# Pairing strands with a sirtuin-type domain

The target is a deacetylase sirtuin-type domain-containing protein from Pseudomonadota, and the sequence used here may be just one domain of it. The site combines an N-terminal strand, a largely hydrophobic strand further along the chain, and the helices and loops around them.

Target sequence: MTKSIQVISASKFATTFSLRPELHAWLLGAGASAASGIPTGYDMILDFKAKLYCQETRFPRRNVDPSDPLWVQRIDEFFSRTPLLPPPNDPTEYAAAFEAIYPQETHRRQYIDDAISKGTPCFGHRMLAGLITAAKTPCVFTTNFDSLIEDSSLLAASLMPPGTAAKPRVATLDSANVATRCLDEADWPLVAKLHGELSVHFPEKHYP

The starting design is a 75-residue minibinder: GYSFQKAEFEDHYLLIVSAEDDPDGLRFIVFDSPRGARDGIIDVAVYLPRRKRLVRLRLRVNLDRNTAEILSERS

Modelled complex:
Amino acid sequence: MTKSIQVISASKFATTFSLRPELHAWLLGAGASAASGIPTGYDMILDFKAKLYCQETRFPRRNVDPSDPLWVQRIDEFFSRTPLLPPPNDPTEYAAAFEAIYPQETHRRQYIDDAISKGTPCFGHRMLAGLITAAKTPCVFTTNFDSLIEDSSLLAASLMPPGTAAKPRVATLDSANVATRCLDEADWPLVAKLHGELSVHFPEKHYP
Amino acid sequence: GYSFQKAEFEDHYLLIVSAEDDPDGLRFIVFDSPRGARDGIIDVAVYLPRRKRLVRLRLRVNLDRNTAEILSERS
């Protein structure tokens, strides 16, 4: 069912937020990491699927533009007939495609590390870091793989008088109970990472 | 259900997601840049304190038509 989005002004939002900032949780979208020079999770899925497609069909990778909608459609149609992967938009699609093209964990870790190393904080990271260290928000969620919000928070804290900055708890969020506990116990601010959700094991910061 | 609001400024937008059946719940604000695309799929987390559940929504969003379609909802 399609719903309407009510348009409000930036100033109306700012007024509402300023009155009750504790009622607002944030989600840092993929576009923030893209603005920082890091491929998004969607960019990575497209890359994985293009690589796997080329491997399976022996088509040259250099002739495939994974961001081209016609190529996306062609690749998705191939996998619909050759069920090596979950359907598009399945919650397990990212992990399955990543493991299919890079079966070894060390290669997956290298891929993520290489992609993340290119990133620098954008405006959104710096703004949210300010809110986090000032204890003006209970939590920030991110779908992104980088640590730019954590790094920005450390930088923001270093510019504050010693002992005055709030220190965020960083966690992979597997259930509402983690967020509930943090909010109920005033154990905030929380930075919650949503990528690599329930279908993969997360003993460490860096997925895979 | 859910309700959606949007605020735009220069390179970014805010999509504000609220649970209609939980008026005391958190408002969830997606802070993002469209990167030139104004019709896309995004993932949103919404916490429902009355149900003690974190819900994951996959939305088809059109920023020009101001529409949101829930493609999936998972806890």

All structures and binding effects described here come from computation, and none has been measured in an experiment.

At the start, binder strands 1 and 6 form backbone hydrogen bonds with the target's N-terminal stretch, from K3 to I8. Binder strand 3 pairs with target L23 through G29, while strand 2 rests against target F13. Each mutant is a binder edit made on the baseline, the best design so far, and is compared with it.

## Around the paired strands

L26R, in the loop before strand 3, is expected to enhance affinity. The leucine lies against target L23, whereas the arginine only grazes it. Elsewhere, binder Q5, F9 and L14 gain contacts with target I8, A10 and W26, respectively, and the losses include a salt bridge from binder R35 to target D43. The benefit may come from this resettling, or from putting a charged group at a partly exposed site. L26R joins the baseline.

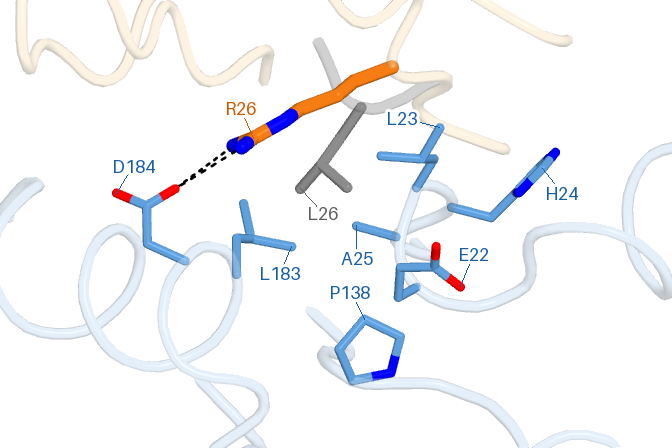
L26R near target L23, H24, L183 and D184, with the old side chain in gray, the new one in orange and target residues in blue. In every panel, a dashed line is a polar contact in that particular model; the text counts only contacts that most of the models share.

R53D, on strand 5, leaves predicted affinity about the same. Neither side chain keeps a contact with the target, which probably explains why even a charge reversal matters so little. The baseline retains R53.

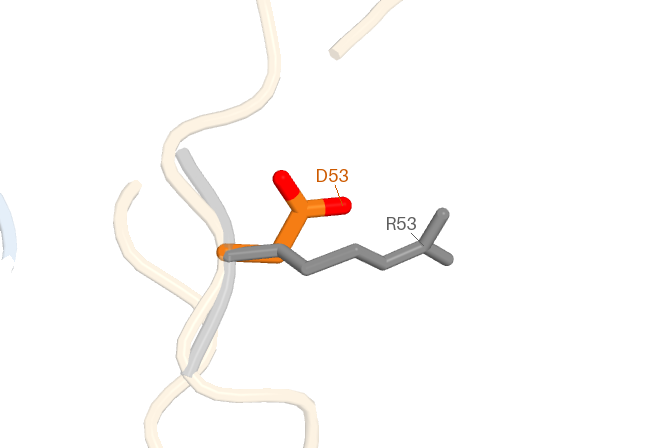
R53D, with the old binder laid onto the new pose and no target residue close enough to draw.

With N66I, on strand 6, the binder is predicted to bind far more weakly. The asparagine lies against target I5 and pairs with its backbone. The mutant cannot be placed reliably on the target, so its contacts are unknown. One possibility is that isoleucine, which is nonpolar and branches close to the backbone, disfavors the local shape needed for pairing. The edit is dropped.

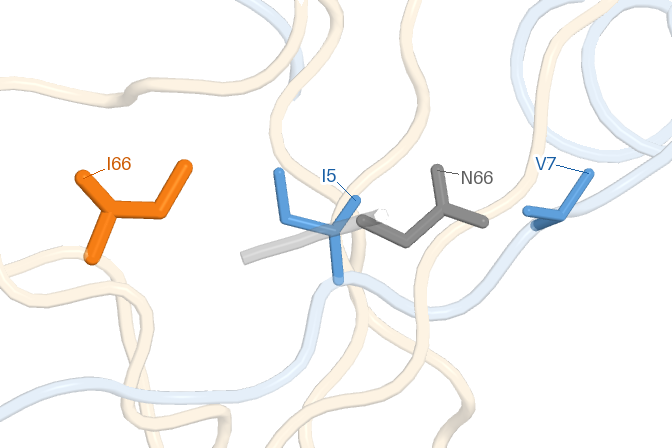
N66I laid onto the earlier design's pose, beside target I5 and V7.

## Strand 3 and its surroundings

I29K is expected to reduce affinity sharply. Binder I29 nestles among target F13, H24 and W26, and its backbone bonds to target A25 and L27. The lysine keeps only a contact with target L27, and binder R27 loses its backbone bonds too. A charge is probably too costly to bury among these rings, so the strand pairing comes apart. I29 stays.

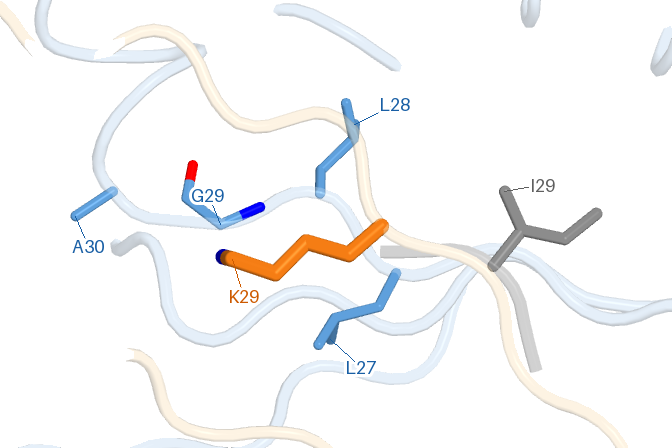
I29K beside target L27, L28, G29 and A30, with the old binder laid onto the new pose.

The F31Y mutant is predicted to bind about as tightly as the baseline. Both residues bond to the backbone of target L27 and G29 and touch target A32 and G124, while the tyrosine trades target F123 for L28. The site seems to accept the extra hydroxyl without rewarding it, and the edit is not kept.

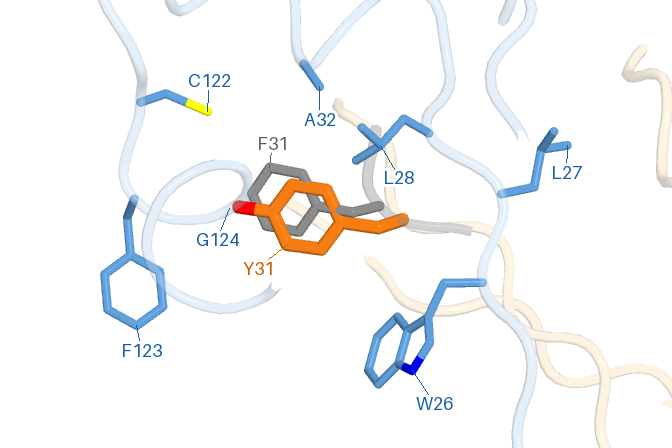
F31Y among target L27, L28, A32, F123 and G124.

Back on strand 5, R53Q makes no clear difference to expected affinity. Glutamine, like arginine, finds no lasting partner on the target. Positive, negative and neutral side chains thus fare alike, as one would expect outside the interface. The baseline is unchanged.

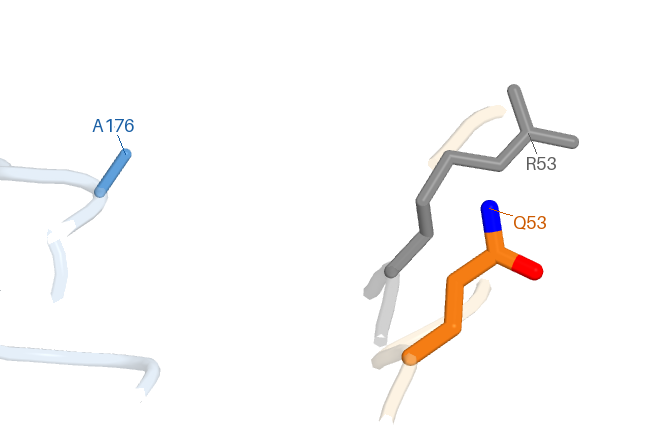
R53Q with target A176 nearby.

Predicted affinity holds steady with D32N, in the loop after strand 3. The aspartate touches target G29 and hydrogen-bonds to the backbone of target G31, which the asparagine merely brushes. Binder V30 and Y47 pick up contacts with target L27 and D184, respectively, perhaps offsetting the loss. D32 is retained.

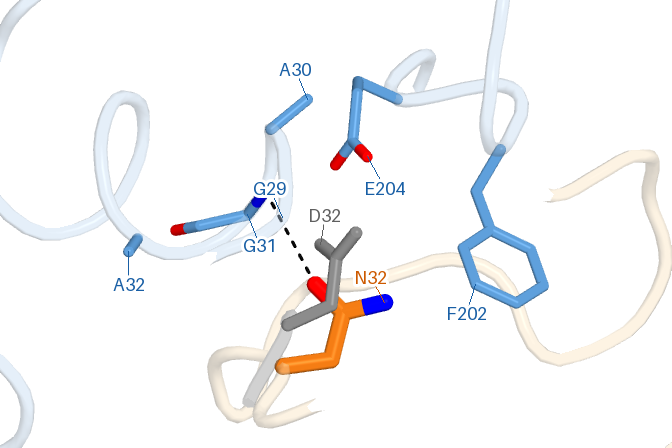
D32N beside target G29, A30, G31 and A32.

## Side chains facing target F141 and F13

L54F, on strand 5, is expected to leave affinity much as it is. The leucine contacts target F141, and the larger ring also reaches target A179 and L183. Touching more hydrophobic surface brings no clear predicted gain here, so the edit is set aside.

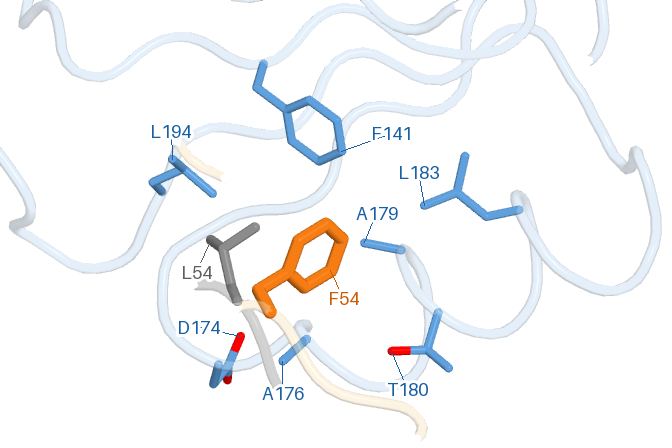
L54F near target F141, A179, T180 and L183.

On strand 2, L14M is predicted to bind about as well as the baseline. Methionine lies against target F13 and W26 just as leucine does, suggesting that either nonpolar chain can cover these rings. L14 remains.

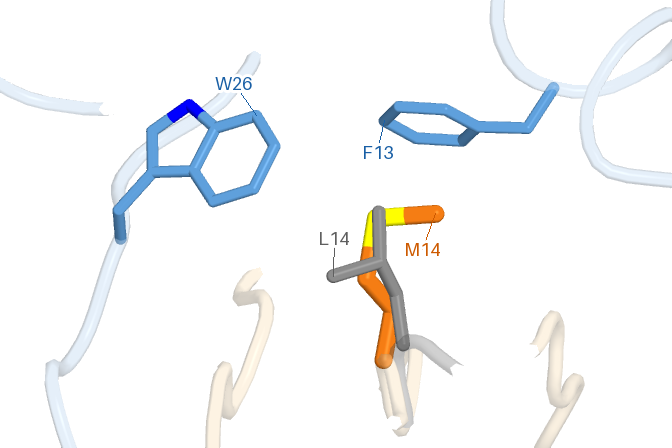
L14M against target F13 and W26.

I29V has little effect on expected affinity and is not adopted. Valine is one carbon smaller than isoleucine, yet preserves the contacts with target F13, H24 and W26 and the backbone bonds to target A25 and L27. Set beside the lysine mutant, this suggests that a branched, nonpolar side chain matters more than its exact size.

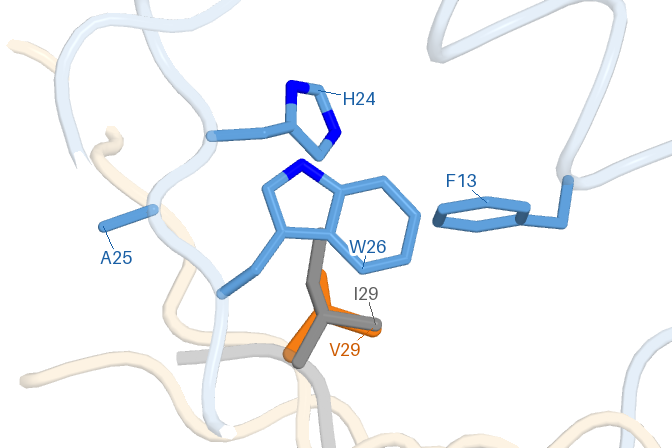
I29V among target F13, H24, A25 and W26.

## Polar contacts with the target's loops

For R58M, on strand 5, predicted binding is essentially unchanged. The arginine forms a salt bridge with target E197, while methionine has no stable partner. The bridge may be worth little, as is common where water competes for the charges. Alternatively, new contacts may compensate, including those from binder F31 to target W26 and L128. The baseline keeps R58.

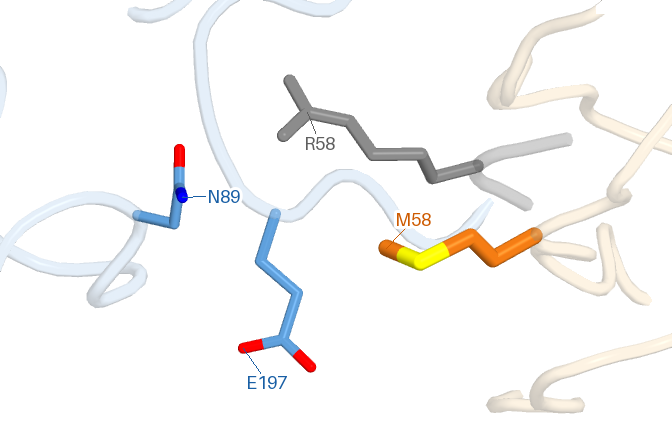
R58M near target N89 and E197.

D32G is expected neither to enhance nor to reduce affinity appreciably. Removing the side chain ends its contacts with target G29 and G31, and binder F31 loses its backbone bond to target G29. Together with D32N, this implies that the polar contacts at this end of strand 3 are dispensable. The edit is not carried forward.

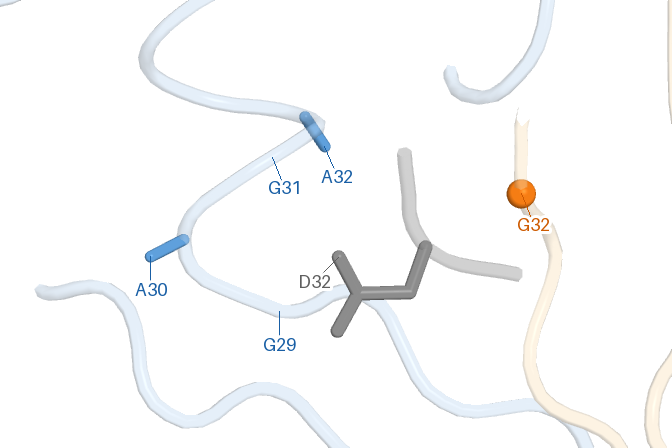
D32G alongside target G29 through A32.

## Along the target's paired strands

With T67F, on strand 6, the binder is predicted to bind more tightly. Both residues lie against target T2, but the ring offers a broader surface that may cover it better. Further away, binder R26 gains a hydrogen bond to the backbone of target L183, and binder F31 gains contacts with target W26 and L128, so the benefit need not be wholly local. The baseline becomes L26R+T67F.

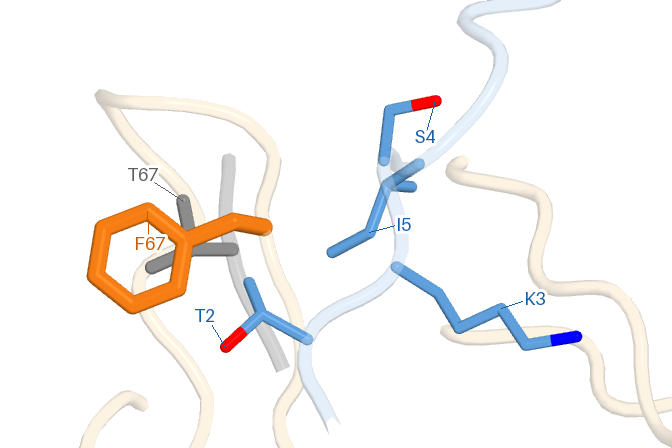
T67F beside target T2, K3, S4 and I5.

R27T, on strand 3, is expected to reduce affinity greatly. The arginine lies along target T16 and H24, hydrogen-bonds to that histidine, and pairs with the backbone of target L23 and A25. Threonine makes only a glancing contact with target A25. The binder also shifts, and its E8 loses backbone bonds to target I8 and A10. The long side chain probably helps hold the strands in place, and R27 stays.

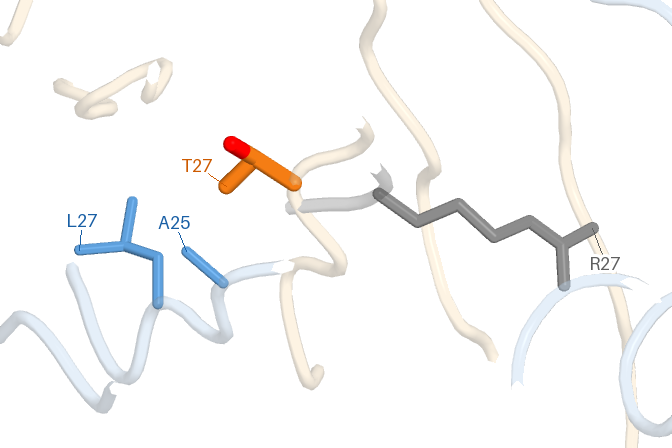
R27T near target A25 and L27, with the old binder laid onto the new pose.

The N62K mutant, on strand 5, is predicted to bind more weakly. The asparagine only skims target I5, and the lysine holds no contact, so the local change explains little. Binder A7 loses its contact with target F13, and binder E8 its backbone bond to target I8, which hints at an indirect disturbance of strand 1. The edit is discarded.

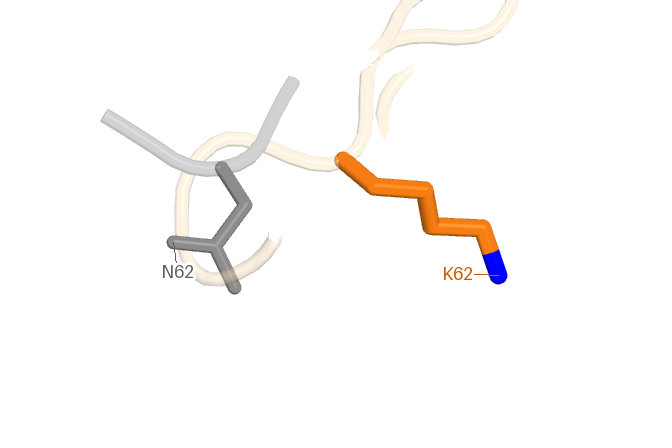
N62K, with no target residue close enough to draw.

## The whole interface

The best design overall is L26R+T67F. It is predicted to bind more tightly than the starting design, and its interface is modelled with confidence.

Final sequence: GYSFQKAEFEDHYLLIVSAEDDPDGRRFIVFDSPRGARDGIIDVAVYLPRRKRLVRLRLRVNLDRNFAEILSERS

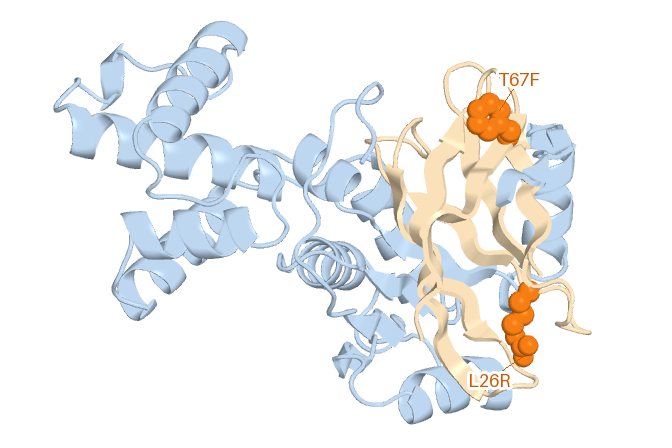
The final complex, with the target in pale blue, the binder in pale orange and the L26R+T67F side chains as orange spheres.

The predictions favor a binder that pairs its backbone with both the target's N-terminal strand and the target stretch from L23 to G29. On binder strand 3, they favor arginine at 27 against target H24 and a branched hydrophobic residue at 29 against target W26, with either phenylalanine or tyrosine at 31. Near the target's N-terminus, they favor asparagine at binder positions 62 and 66 and phenylalanine at 67. Arginine is preferred to leucine at binder position 26, where in the final model it bonds to the backbone of target L183 and forms a salt bridge with target D184.

Binder positions 14, 32, 53, 54 and 58 tolerate the edits tried, with no clear predicted gain. The changes to avoid are those that appear to unsettle the paired strands: lysine at 29 or 62, threonine at 27 and isoleucine at 66.